# Substitutions in a minibinder against a Subtercola lectin domain protein

The target was a bulb-type lectin domain-containing protein from Subtercola.

Target sequence: MNKYQKLAALFLVTASIVGGGLLPQAANAEASDVLVGWGNGDYVEYLPGYERVGSNGAKFAFQTDGNVVLYSSAGRPVWQSRTYGRGASKLSLQLDGNIVVYRADNTPLWSAGVSKHFSGYWSLRLSGTGASPRMTETNESSGSTTHWRIP

Starting binder sequence: EEEGESEEERVRRLERRAFRLLREYADRILEVLREHPSLEALDEFFAALYRNVAEEDQPQRIVARSILRRFLRENPELTYESLLRFLDRLA

A model of the two together, with the target as the first chain:
Amino acid sequence: MNKYQKLAALFLVTASIVGGGLLPQAANAEASDVLVGWGNGDYVEYLPGYERVGSNGAKFAFQTDGNVVLYSSAGRPVWQSRTYGRGASKLSLQLDGNIVVYRADNTPLWSAGVSKHFSGYWSLRLSGTGASPRMTETNESSGSTTHWRIP
Amino acid sequence: EEEGESEEERVRRLERRAFRLLREYADRILEVLREHPSLEALDEFFAALYRNVAEEDQPQRIVARSILRRFLRENPELTYESLLRFLDRLA
Repeated sequence: MNKYQKLAALFLVTASIVGGGLLPQAANAEASDVLVGWGNGDYVEYLPGYERVGSNGAKFAFQTDGNVVLYSSAGRPVWQSRTYGRGASKLSLQLDGNIVVYRADNTPLWSAGVSKHFSGYWSLRLSGTGASPRMTETNESSGSTTHWRIP
Repeated sequence: EEEGESEEERVRRLERRAFRLLREYADRILEVLREHPSLEALDEFFAALYRNVAEEDQPQRIVARSILRRFLRENPELTYESLLRFLDRLA
């Protein structure tokens, strides 16, 4: 367990105590989650094993087999990058707004296929119901405009 | 509004709002971060904080989180003084 995981747990406990302590309803509730934000010099790279569960019970995962998958709350894949078994080692949220799965040697295996000349700030958001989840990439610098979506 | 805000003007506005947020809550933020600084785990922390924030307030909180991730990456000491110096450099 790394120190970042301990910090997240501490903040989650604090957030629960202070006023956001109600857990969201799963399954049929519409989500409105921001999973991560980046930009303006701050990029993000995830390693295999990264996952996030949204308030609707859906899960976004960069799996140890190298696949990137959006799962419904019932555990059914509703979208995937199809990068399993190909040496995927990084899921990169880039400053240009592109989202790319790379091998360790930086060979791209999959990309969202978007980019923007002005980098600004970006977010990954999860929405929809647990049964029908959606994800978008939003540029926060251009009025929260959508630049990529799945499924 | 009279005319559209440029993307660069919007970034500056969001950063000003984010700076105010970070200065206002600096002691609470640093108290938590001093125990366990984390770049990757911050994603989980901020995702929980974002869940109950009105959509119009999400962009400034996203920017504040990005600034904190940058601070953690660039600054090994988590003190009030180091955070304020970092924010002053960005301003």

Every structure and binding outcome described here was computed, not measured.

## Trial 1: E7→Q/V63→Y

With E7→Q in helix 1 and V63→Y in helix 3, the binder was predicted to bind far more weakly than its parent, the starting design. E7 had formed a salt bridge with target K116 and rested against F118 and S142, while V63 had lain against target Y121. The variant could not be placed reliably on the target. A bulky tyrosine may have crowded Y121, but the two substitutions were not tested separately.

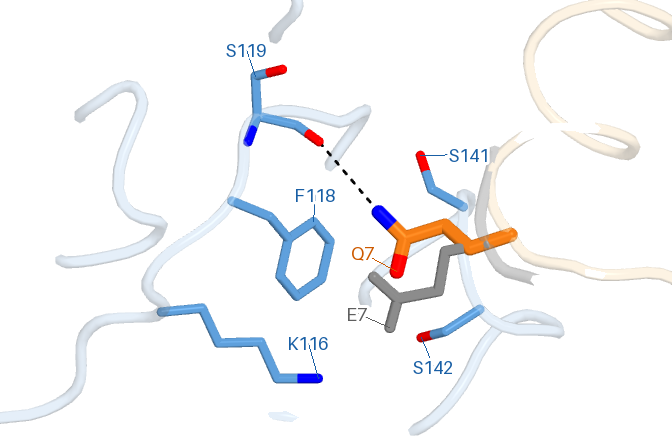
E7→Q near target K116, F118, S141 and S142, with the old side chain gray, the new one orange and target residues blue. Only one of the repeated predictions is pictured each time, with dashes for its possible hydrogen bonds; the discussion ignores those that don't recur across predictions.

## Trial 2: A54→P

The loop substitution A54→P reduced predicted binding. Neither residue made a consistent contact with the target, yet the binder changed position. Proline restricts the backbone and may have reshaped the loop leading into binder E55, which formed a salt bridge with target R125 in the parent.

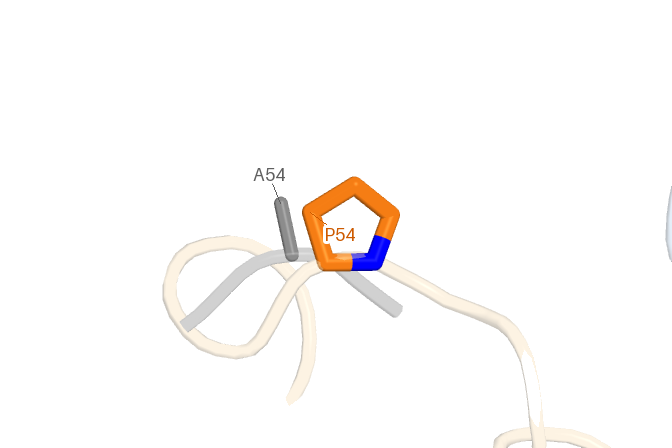
A54→P, with no target residue near enough to draw.

## Trial 3: E7→P

The helix 1 variant E7→P scored below the parent. It lacked the glutamate that had paired with target K116, and the model found no dependable arrangement for the complex. Proline cannot donate a backbone hydrogen bond, so a disturbed helix was a plausible cause, quite apart from the lost charge.

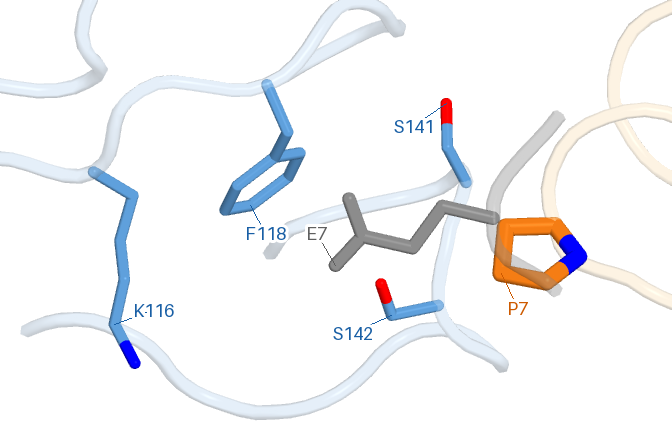
E7→P beside target K116, F118, S141 and S142.

## Trial 4: I62→F

I62→F, in helix 3, made the design much less likely to bind, by the model. The isoleucine had nestled among target V34, S123 and E140, whereas the variant had no well-defined binding position. The space probably accommodated a branched aliphatic side chain better than a larger, rigid ring.

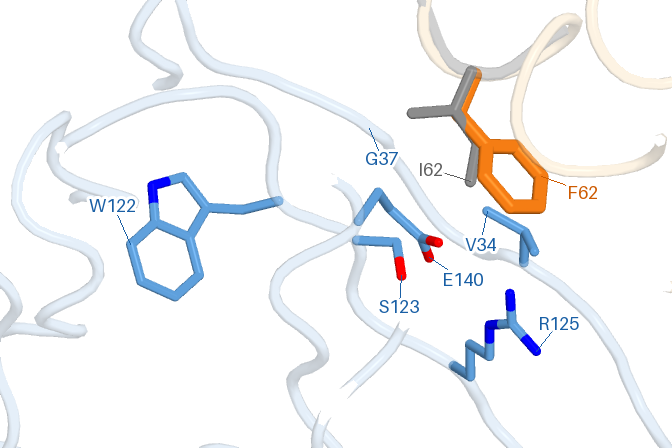
I62→F among target V34, G37, W122, S123, R125 and E140.

## Trial 5: E40→D

Predicted binding was reduced by E40→D in helix 2. The glutamate had no persistent partner on the target, and the variant's placement was too uncertain to interpret. The contacts did not explain why shortening this side chain mattered.

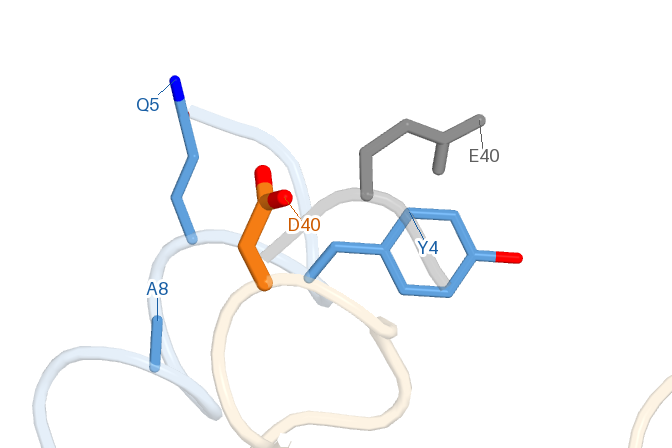
E40→D, with the variant superimposed on the parent's pose, near target Y4, Q5 and A8.

## Trial 6: R61→Y

The design carrying R61→Y in helix 3 was predicted to bind more tightly and became the parent. Neither side chain engaged the target consistently, but the binder moved. Its R70 now met target G41, and its R73 formed a hydrogen bond to the backbone of target Y43, while its V11 left target Y121. The benefit therefore seemed indirect, perhaps arising from a better seating of helix 3.

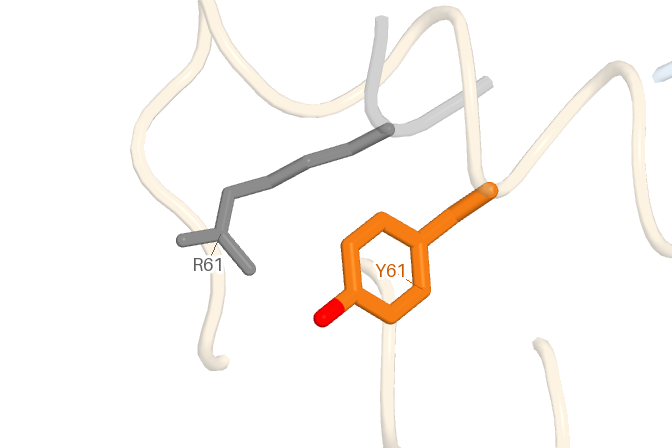
R61→Y, with no target residue within drawing distance.

## Trial 7: L49→V

L49→V, in helix 2, left predicted binding essentially unchanged and was not kept. Leucine had leaned on target L10, whereas the shorter valine only grazed target A8 and L12. As the binder shifted, its Y25 came against target F11 and A15 and hydrogen-bonded to the A15 backbone, which may have offset the loss.

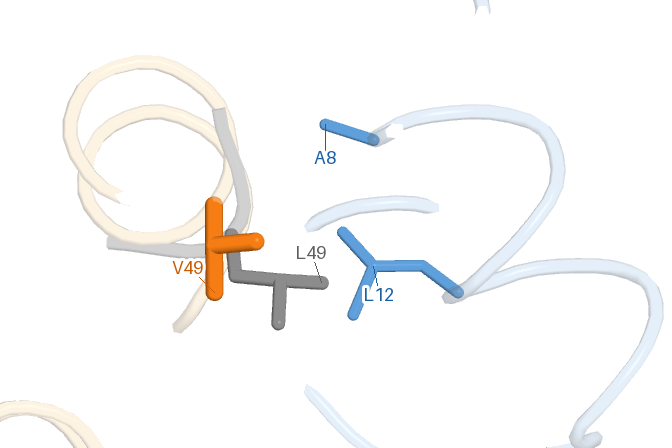
L49→V near target A8 and L12, with the parent superimposed on the new pose.

## Trial 8: N52→R

With N52→R in helix 2, the design scored about level with the parent, which was retained. Asparagine had brushed target V13, T14 and I17, and arginine found no lasting partner. Such marginal contacts apparently contributed little.

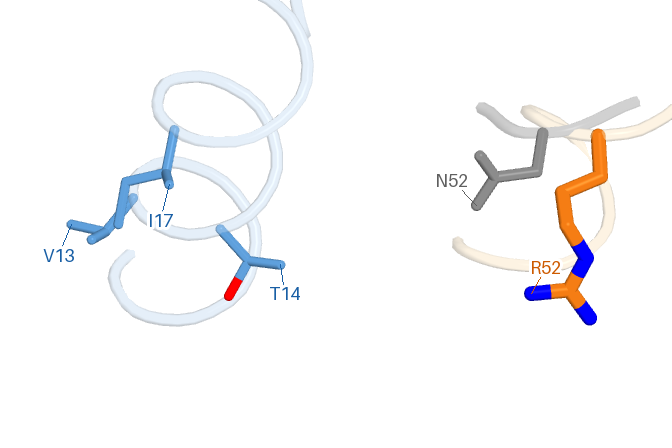
N52→R alongside target V13, T14 and I17.

## Trial 9: R65→H

R65→H, in helix 3, improved predicted binding and was carried forward with R61→Y. Histidine preserved arginine's hydrogen bond to the backbone of target G37 and added contact with V36. Further hydrogen bonds appeared from binder R10 to target S144, and from binder S66 and R69 to the backbones of target G39 and Y43, respectively. Replacing a long, charged side chain with a ring may have let neighboring residues settle more favorably.

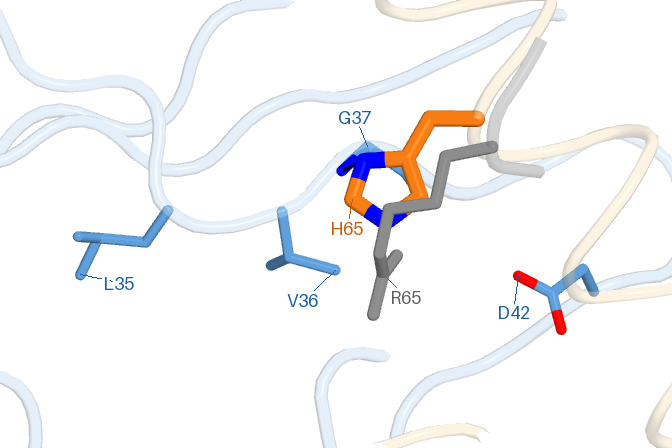
R65→H with target L35, V36, G37 and D42.

## Trial 10: E7→H

Predicted binding was about the same after E7→H in helix 1, so the parent kept its glutamate. The salt bridge to target K116 disappeared, but histidine stayed against target S142 and also reached F118 and S141. The charge pair thus appeared replaceable, suggesting that its loss alone had not caused the declines in trials 1 and 3.

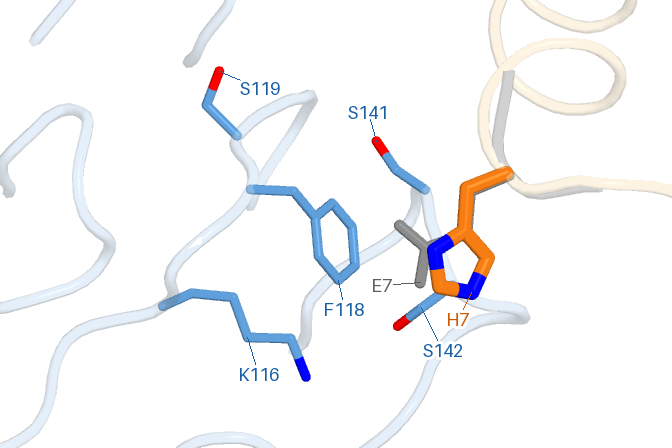
E7→H next to target K116, F118, S141 and S142.

## Trial 11: E44→A

The helix 2 variant E44→A was about as likely to bind as the parent, by the model, and was set aside. Neither residue held a steady contact with the target. Binder V11 returned to target Y121, without an evident advantage.

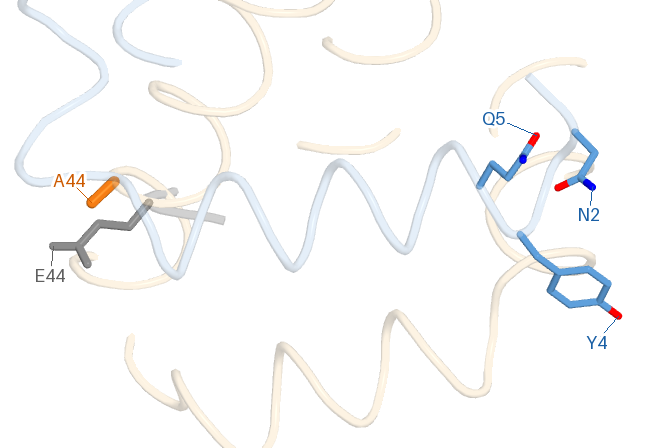
E44→A near target N2, Y4 and Q5.

## Trial 12: D43→S/V63→R

Combining D43→S in helix 2 with V63→R in helix 3 greatly reduced predicted binding. D43 had only skimmed target L35, V36, Y46 and R52, and serine still skimmed L35 and R52. R63 lay against target Y121, as valine had, but the binder moved. Its R10 lost hydrogen bonds to target S144 and the E140 backbone, and exchanged contact with S141 for S142. New hydrogen bonds from binder S66 to target D42 and from binder R69 to the target G37 backbone did not compensate.

Together with trial 1, this suggested that position 63 had little room for a large side chain, although neither trial isolated that position.

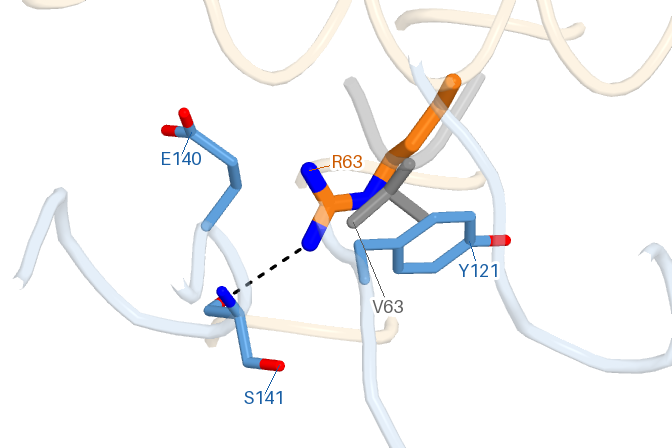
V63→R beside target Y121, E140 and S141.

## Trial 13: H65→Y

H65→Y, in helix 3, made no appreciable difference to predicted binding, and histidine stayed. Tyrosine gave up the contacts with target V36 and G37, and the binder shifted. Binder Q58 reached target V34, S66 hydrogen-bonded to target D42, and R69 moved its hydrogen bond from the target backbone at Y43 to G37. Binder E55 and I62 parted from target S32 and S123, respectively.

Histidine's particular contacts therefore seemed dispensable. The gain in trial 9 may have owed more to removing arginine.

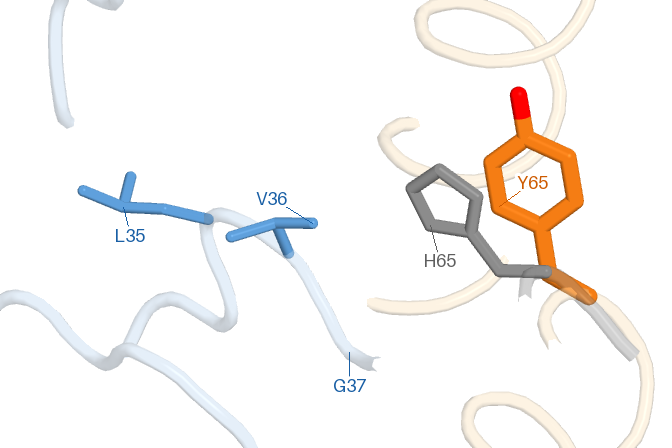
H65→Y with target L35, V36 and G37.

## Trial 14: V32→M

The design with V32→M in helix 1 scored much like the parent and was not adopted. Valine had touched target Y4, while methionine made no regular contact. Binder R73 also traded its hydrogen bond to the target Y43 backbone for packing against D42. The contact with Y4 seemed to matter little.

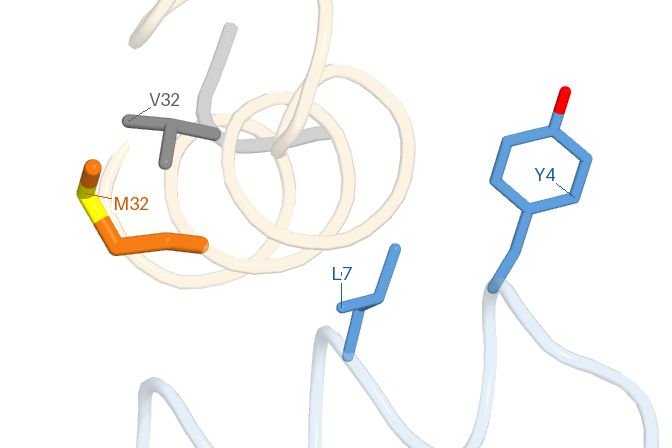
V32→M near target Y4 and L7.

## Trial 15: R28→Q/Y80→R

R28→Q in helix 1 and Y80→R in helix 4 together improved predicted binding, and both joined the parent. R28 had rested on target F11, which glutamine only just reached, and neither residue at position 80 engaged the target consistently. Binder V11 regained target Y121, but that had also happened without benefit in trial 11. The contacts left the improvement unexplained, and neither substitution could be credited alone.

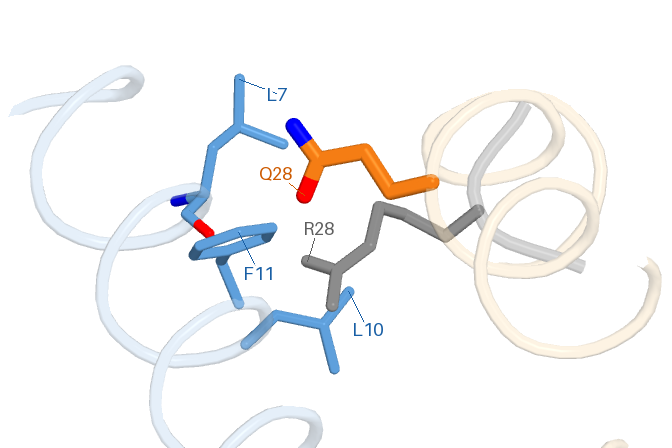
R28→Q alongside target L7, L10 and F11.

## Trial 16: R69→T

After R69→T in helix 3, the binder was predicted to bind more weakly, so the parent stood. Arginine had lain against target V36 and D42, forming a salt bridge with D42 and a hydrogen bond to the Y43 backbone. Threonine merely grazed target V44. Binder R10 also lost target G143 and S144, and binder E55 lost its salt bridge with target R125. New hydrogen bonds from binder D43 to target Y46, Y50 and R52 did not make up the difference. This site probably needed arginine's reach and positive charge.

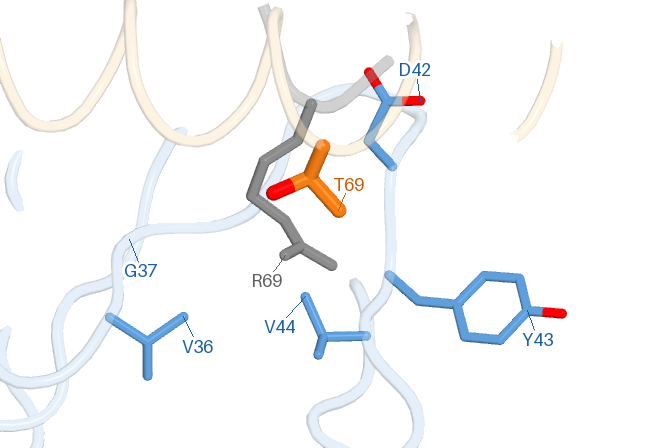
R69→T among target V36, G37, D42, Y43 and V44.

## The final design: R28→Q/R61→Y/R65→H/Y80→R

The best design came from trial 15. It was predicted to bind far more tightly than the starting design, and its interface was modeled with confidence.

Final binder sequence: EEEGESEEERVRRLERRAFRLLREYADQILEVLREHPSLEALDEFFAALYRNVAEEDQPQYIVAHSILRRFLRENPELTRESLLRFLDRLA

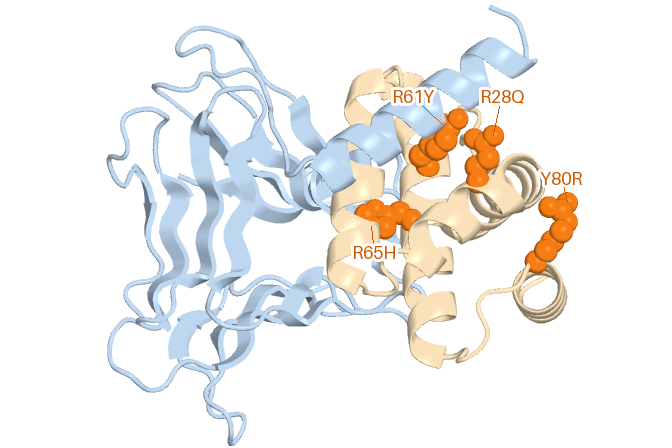
The final complex, with the target pale blue, the binder pale orange and the side chains changed from the start shown as orange spheres.

The predictions favored an interface built around binder helix 3. Its I62 met target S123 and E140, its V63 met target Y121, and its small, polar S66 lay against target W38 and Y121. Binder H65, S66, R69, R70 and R73 hydrogen-bonded to the target backbone between G37 and Y43, with R69 and R73 also pairing with target D42. From helix 1, R10 engaged the target's E140–S144 segment, while V11 and E15 met target Y121. Salt bridges joined binder E7, R51 and E55 to target K116, D33 and R125, respectively. Many of these residues were never varied, so their importance was inferred from structure alone.

Among the positions tested, the predictions favored compact aliphatic side chains at 62 and probably 63, a long positive side chain at 69, and a ring in place of arginine at 61 and 65. Glutamate and histidine served about equally at 7, and Q28 and R80 were favored as a pair. The predictions argued against added bulk at 62 and probably 63, proline at 7 or 54, aspartate at 40, and a short, neutral side chain at 69 that gave up the pairing with target D42.